# Antibody Fv design against a PqqD family protein

The target is a PqqD family protein from Candidatus Competibacteraceae.

Target sequence: MIHKNSILIASNDQVSADLAPETSENMVVLSLADGIYYELKDVAARVWSLVQQPRPFQTVLDKILEEYDVDPARCENDLLALAEDLNRRGLLEITPNPASQASDFCKSQ

Starting heavy (HC) and light (LC) variable domains, each numbered sequentially: VH: EVQLLESGGGLVQPGGSLRLSCAASGFTFSIVVMSWVRQAPGKGLEWVSAIFGSGSTAYYADSVKGRFTISRDNSKNTLYLQMNSLRAEDTAVYYCAKTLGGKGYWGQGTLVTVSS VL: DIQMTQSPSSLSASVGDRVTITCRASQSVSSLLNWYQQKPGKAPKLLIYAASKLESGVPSRFSGSGSGTDFTLTISSLQPEDFATYYCQQANVLPPWTFGQGTKVEIK

Nothing here has been measured; every structure and outcome is a computed prediction.

## CDR-L1, CDR-L3 and CDR-H2

Round 1 makes LC Ser30→Lys, Leu32→Val and Asn92→Gly: a better binder, by prediction, and the new baseline. The backbone of LC Gly92 gains a hydrogen bond to target Tyr37, perhaps because glycine lets the loop settle closer. LC Val32 keeps target Leu32 but loses target Leu30, and LC Lys30 has no steady partner. No single mutation can be credited.

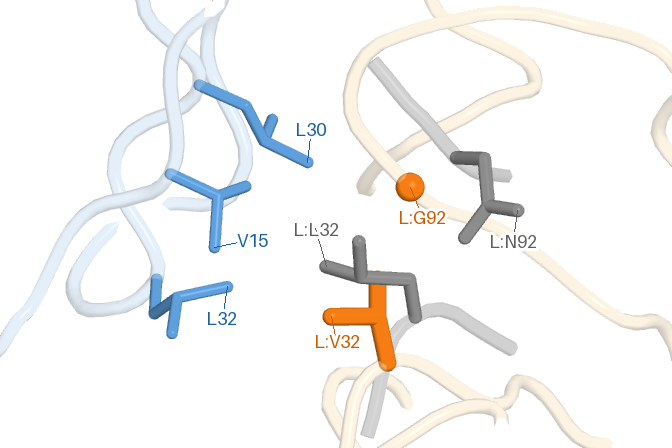
LC Leu32→Val and Asn92→Gly near target Val15, Leu30 and Leu32, with old side chains gray, new ones orange and target residues blue. Here and below, any dashes link polar atoms that lie close in one sampled model; the text counts only contacts that most of the models share.

In round 2, predicted binding by the HC Phe52→Lys, HC Thr57→Tyr and LC Lys53→Phe variant trails the baseline badly. The variant cannot be placed reliably on the target. HC Phe52 covers target Leu19, Val28 and Tyr37, a greasy patch that should suit lysine poorly, and phenylalanine cannot reproduce the salt bridge from LC Lys53 to target Asp13.

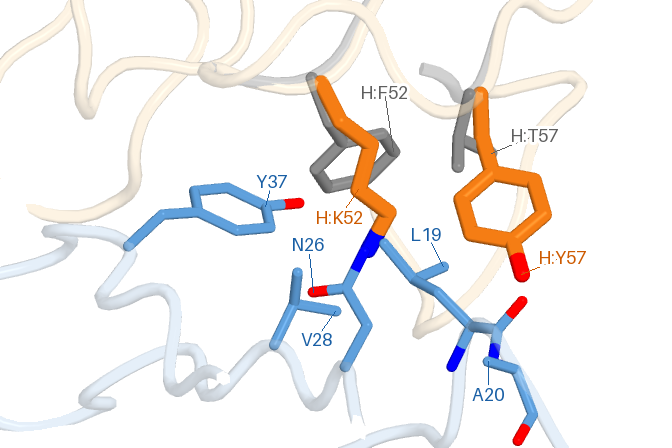
HC Phe52→Lys and Thr57→Tyr, overlaid on the baseline pose near target Leu19, Val28 and Tyr37.

## CDR-H3 and the target loop around Asp34

The computed affinity conferred by HC Ser56→Thr, HC Gly102→Lys and LC Tyr49→Pro in round 3 falls far below the baseline's, with no dependable pose. Framework residue LC Tyr49 lies against target Asp34 and Gly35 and hydrogen-bonds to the Ala33 backbone. Proline lacks that reach and may distort the strand, though the HC mutations could also contribute.

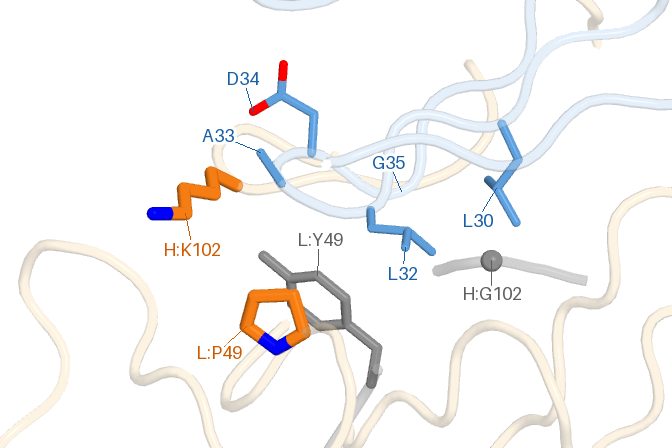
LC Tyr49→Pro and HC Gly102→Lys beside target Ala33, Asp34 and Gly35.

In round 4, HC Gly102→Ser with Lys103→Phe yields a binder expected to grip much less firmly. Its position on the target is uncertain. HC Lys103 rests on target Asp34 and shares a backbone hydrogen bond with Gly35; a flexible, positive side chain plausibly suits this acidic loop better than a rigid ring.

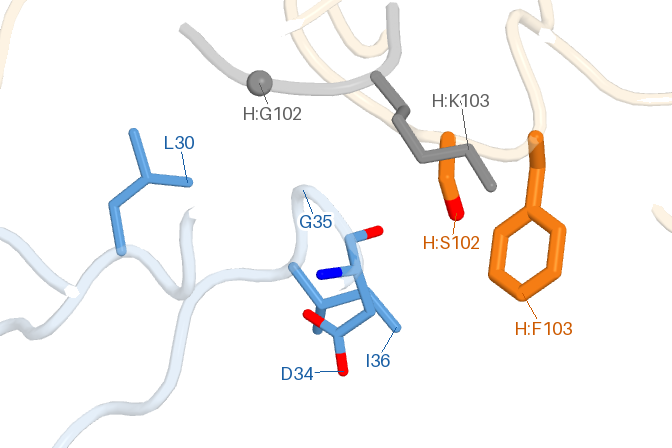
HC Lys103→Phe and Gly102→Ser, overlaid on the baseline pose near target Asp34, Gly35 and Ile36.

Round 5's HC Ile31→His and Gly101→Leu variant probably binds worse, the prediction suggests, and no clear pose emerges. HC Ile31 has no steady contact, while HC Gly101 just grazes target Leu30 and Tyr37. Leucine may crowd that spot or restrict the loop.

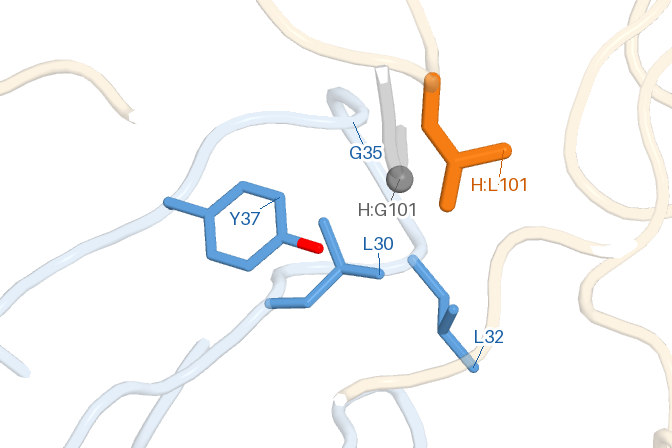
HC Gly101→Leu, overlaid on the baseline pose near target Leu30 and Tyr37.

Where LC Glu55→Gln and Ala91→Gln are made, in round 6, predicted affinity climbs sharply, and both join the baseline. LC Ala91 has no steady contact, whereas glutamine hydrogen-bonds to the target Gly35 backbone and packs against Tyr37. That makes it the likelier contributor, since LC position 55 stays off the target, but neither mutation is tested alone.

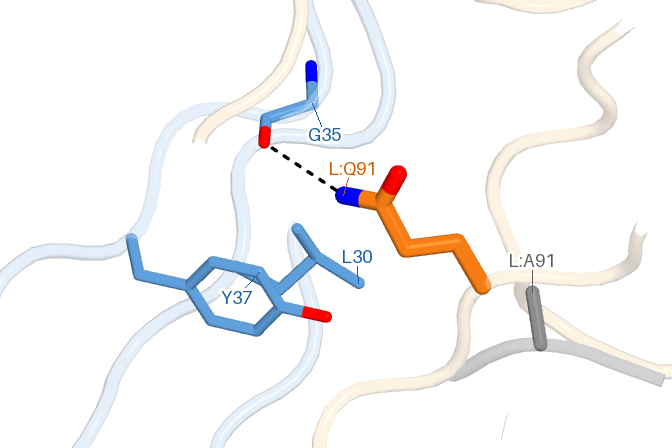
LC Ala91→Gln with target Leu30, Gly35 and Tyr37.

Round 7 pairs HC Leu100→Ile with LC Lys53→Arg: a much worse binder, as modelled. HC position 100 shifts from target Tyr37 to Ile36, while LC Arg53 keeps the hydrogen bond to the target Ala33 backbone and adds packing there. Leaving Tyr37 may matter, but these small shifts hardly explain so large a drop.

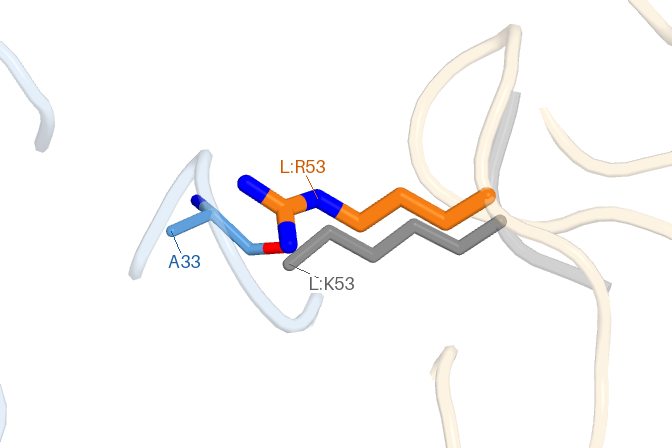
LC Lys53→Arg beside target Ala33.

## CDR-H2 and the edge at target Glu39 and Lys41

In round 8, computed binding by the HC Ile31→Pro and Ser54→His variant surpasses the baseline, and both mutations are kept. HC Ser54 only brushes target Glu39 and Lys41, but histidine packs against Lys41, plausibly through its broader surface. HC Phe52 also regains target Leu19, lost in round 6. HC Pro31 makes no steady contact, though it might stiffen CDR-H1.

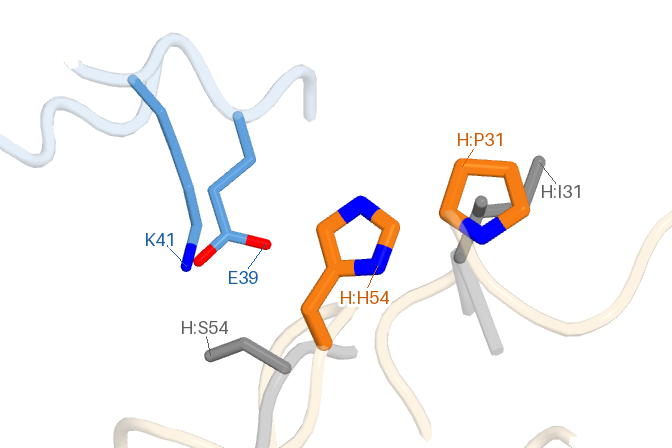
HC Ser54→His and Ile31→Pro with target Glu39 and Lys41.

The affinity predicted for HC Gly53→Val, HC Ser56→Lys and LC Gly92→Leu in round 9 trails the baseline's by a wide margin. HC Val53 keeps its backbone hydrogen bond to target Glu39 and adds packing. However, HC Lys56 gives up a hydrogen bond to target Asn26 and sits near Lys41, where like charges should repel. LC Leu92 loses the backbone bond to target Tyr37.

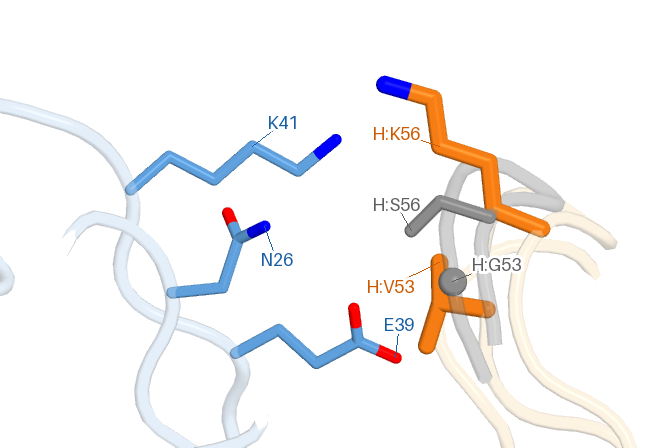
HC Gly53→Val and Ser56→Lys near target Asn26, Glu39 and Lys41.

In round 10, HC Phe52→His with Lys103→Ile yields a binder modelled to hold on far more weakly, without a trustworthy pose. Histidine is smaller and more polar than phenylalanine, so it may cover target Leu19, Val28 and Tyr37 less well. HC Lys103, which by now packs on target Ile36, is replaced too, so the cause stays open.

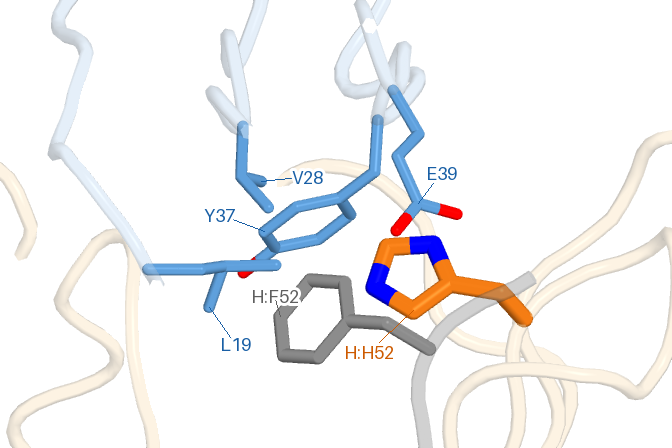
HC Phe52→His with target Leu19, Val28, Tyr37 and Glu39.

## The face from target Val15 to Tyr37

Round 11's LC Gln91→Arg and Val93→Ile variant is predicted to bind much worse, and its placement is unresolved. LC Gln91 now hydrogen-bonds to both the target Gly35 backbone and Tyr37, and arginine may be too long for that. LC Val93 nestles among target Val15, Ser16, Ala17, Val28 and Leu30, possibly with no room for another carbon.

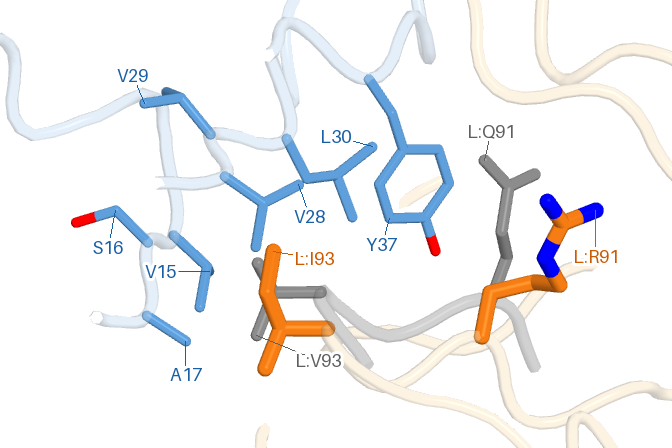
LC Val93→Ile and Gln91→Arg near target Val15, Ala17, Leu30 and Tyr37.

Where HC Val33→Tyr and LC Lys30→Val are made, in round 12, expected affinity drops steeply. Both positions keep their partners: target Tyr37 for HC 33, and target Val15 and Leu32 for LC 30, contacts acquired since round 1. LC Gln91, however, loses its hydrogen bond to target Tyr37, perhaps because the added ring disturbs the fit there.

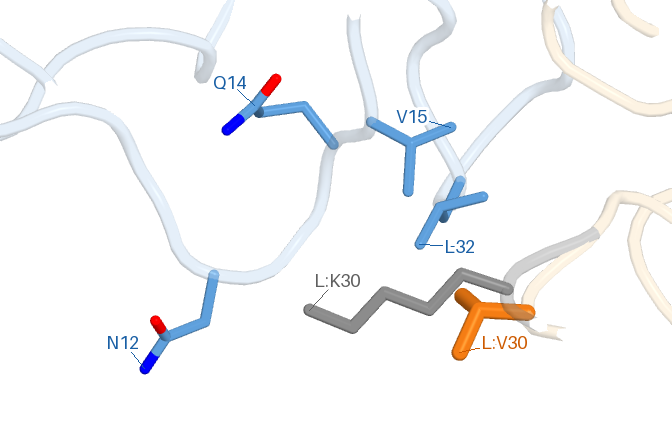
LC Lys30→Val near target Val15 and Leu32.

Round 13 combines HC Val33→Trp, LC Val32→Phe and LC Tyr49→Asn: a far worse binder in the prediction. The larger rings reach further, HC Trp33 to target Leu19 and LC Phe32 to target Val15, but LC Asn49 loses target Asp34. HC Gly53, His54 and Thr57 also let go of target Glu39, Lys41 and Leu19, suggesting that added bulk displaces CDR-H2.

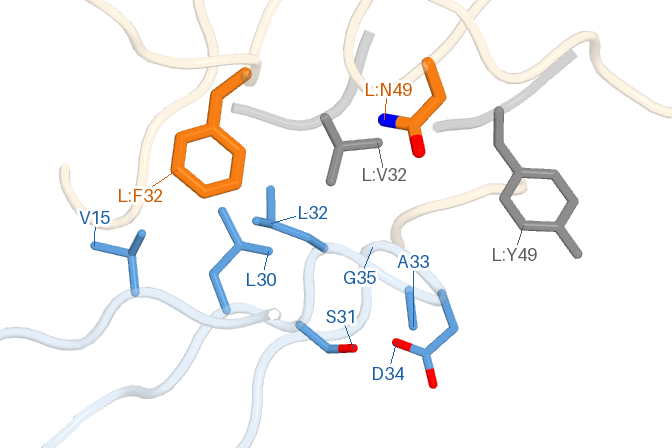
LC Val32→Phe and Tyr49→Asn near target Val15, Leu30, Leu32 and Asp34.

In round 14, modelled binding by the HC Val32→Pro, LC Lys30→Val and LC Gln91→Glu variant lags far behind the baseline, with no convincing pose. Glutamate matches glutamine's shape but cannot donate a hydrogen bond to a backbone carbonyl, which may matter at target Gly35. Proline at HC 32, a position without steady contacts, could also bend CDR-H1.

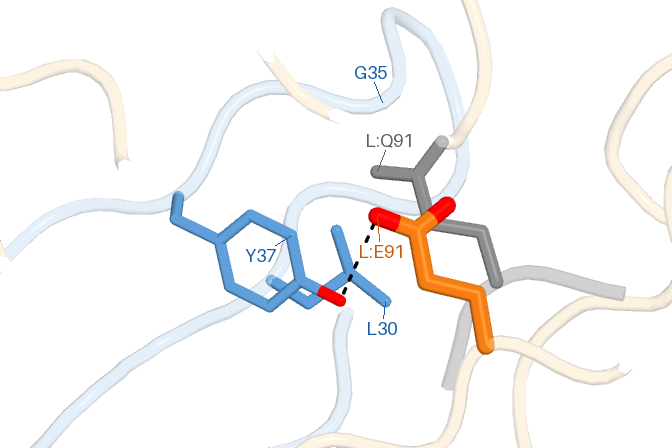
LC Gln91→Glu with target Leu30, Gly35 and Tyr37.

The computed affinity conferred by HC Thr57→Tyr and LC Gly92→Ile in round 15 is much lower than the baseline's. HC Tyr57 keeps target Leu19 and adds Asn26. Yet, as in round 9, filling LC position 92 coincides with loss of its bond to target Tyr37 and of LC Lys30's packing on target Val15 and Leu32. The repetition suggests that this spot needs glycine's compactness.

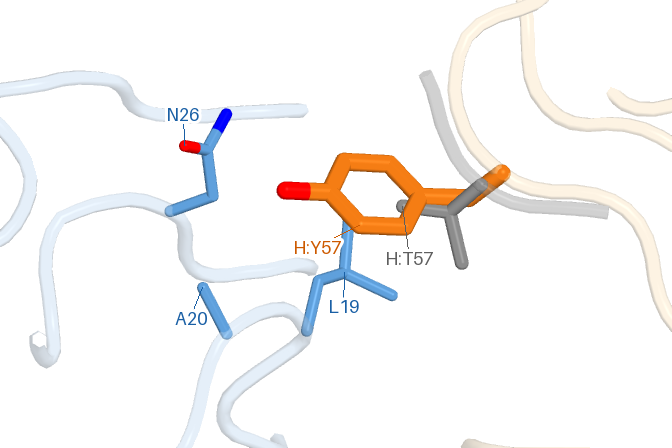
HC Thr57→Tyr near target Leu19 and Asn26.

## The rim and center of the site

In round 16, HC Phe52→Tyr, Ser56→Thr and Tyr59→Pro yield a binder predicted to grip far less firmly, and no reliable pose forms. The hydroxyl of HC Tyr52 may be unwelcome beside target Leu19 and Val28. Equally, proline could disrupt the strand at HC 59, which only skims target Leu19, or threonine could upset HC 56's bond to target Asn26.

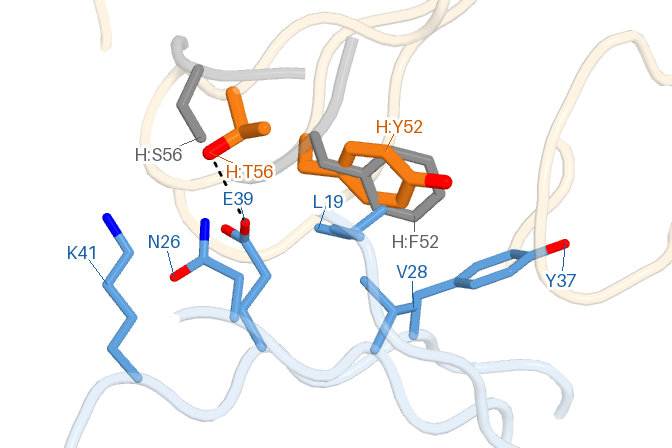
HC Phe52→Tyr and Ser56→Thr near target Leu19, Asn26, Val28 and Tyr37.

Round 17's LC Val32→Leu, Gln91→Glu and Trp97→Phe variant is expected to bind much worse, with its pose undetermined. LC Trp97 both packs on and hydrogen-bonds to target Tyr37, and phenylalanine lacks the ring NH for that bond. LC Glu91 may weaken the same network, while LC Leu32 merely restores the starting residue.

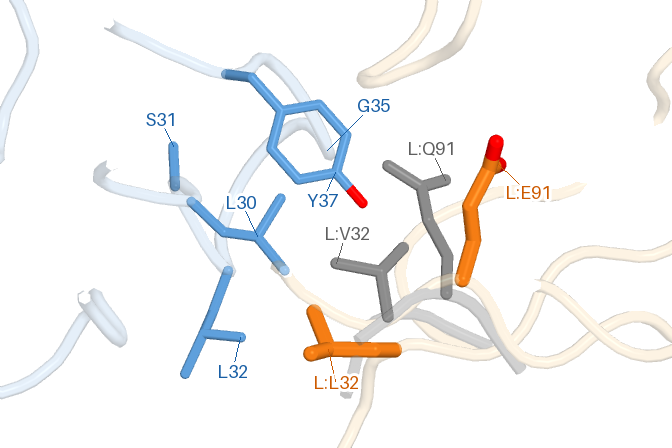
LC Val32→Leu and Gln91→Glu, overlaid on the baseline pose near target Leu30, Leu32, Gly35 and Tyr37.

Where HC Ser56→Asp and Gly102→His are made, in round 18, predicted affinity is roughly preserved, and the baseline stands. HC Asp56 loses the bond to target Asn26. HC His102 replaces glycine's backbone-to-backbone bond to target Asp34 with another hydrogen bond to that backbone, plus packing. The effects may cancel, and HC 102 evidently can accept a side chain.

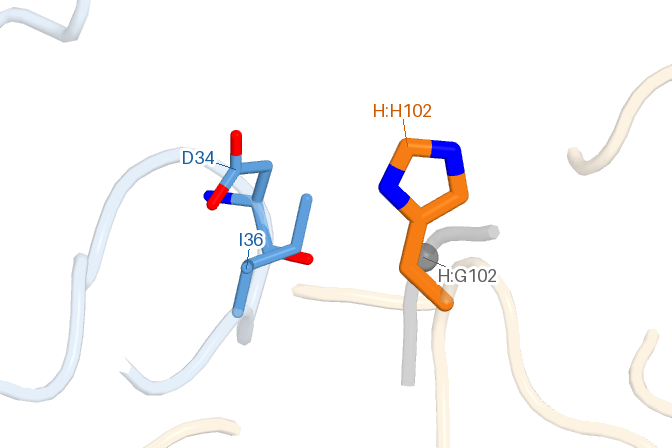
HC Gly102→His beside target Asp34 and Ile36.

## What the target wants

The best design comes from round 8 and carries HC Pro31 and His54 with LC Lys30, Val32, Gln55, Gln91 and Gly92. It is predicted to bind far better than the start, with moderate confidence in the interface.

Final sequences: VH: EVQLLESGGGLVQPGGSLRLSCAASGFTFSPVVMSWVRQAPGKGLEWVSAIFGHGSTAYYADSVKGRFTISRDNSKNTLYLQMNSLRAEDTAVYYCAKTLGGKGYWGQGTLVTVSS VL: DIQMTQSPSSLSASVGDRVTITCRASQSVKSVLNWYQQKPGKAPKLLIYAASKLQSGVPSRFSGSGSGTDFTLTISSLQPEDFATYYCQQQGVLPPWTFGQGTKVEIK

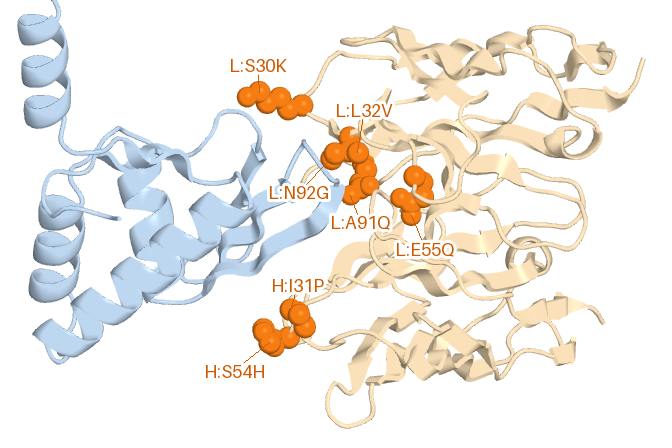
The final complex, with the target pale blue, the binder pale orange and side chains that differ from the start as orange spheres.

The predictions favor a binder built around target Tyr37. Neutral LC Gln91, the backbone of LC Gly92 and the indole of LC Trp97 hydrogen-bond to it, while small HC Val33 and nonpolar, aromatic HC Phe52 pack against it. HC Phe52 also covers target Leu19 and Val28, and compact valines at LC 32 and 93 fit the hydrophobic surface around target Leu30, flanked by LC Lys30.

The target loop from Ala33 to Gly35 favors hydrogen bonds to its backbone, supplied by LC Lys53, LC Gln91 and HC 102, with LC Tyr49 resting on target Asp34. At the other edge, HC Gly53 bonds to target Glu39 and HC His54 packs on target Lys41.

Although mutations are only ever tested in combination, the predictions argue against charge at LC 91, bulk at LC 92 or HC 33, more polar residues at HC 52, lysine at HC 56, and replacing LC Tyr49 or HC Lys103. Added contacts tend not to pay when they cost the hydrogen bonds to target Tyr37.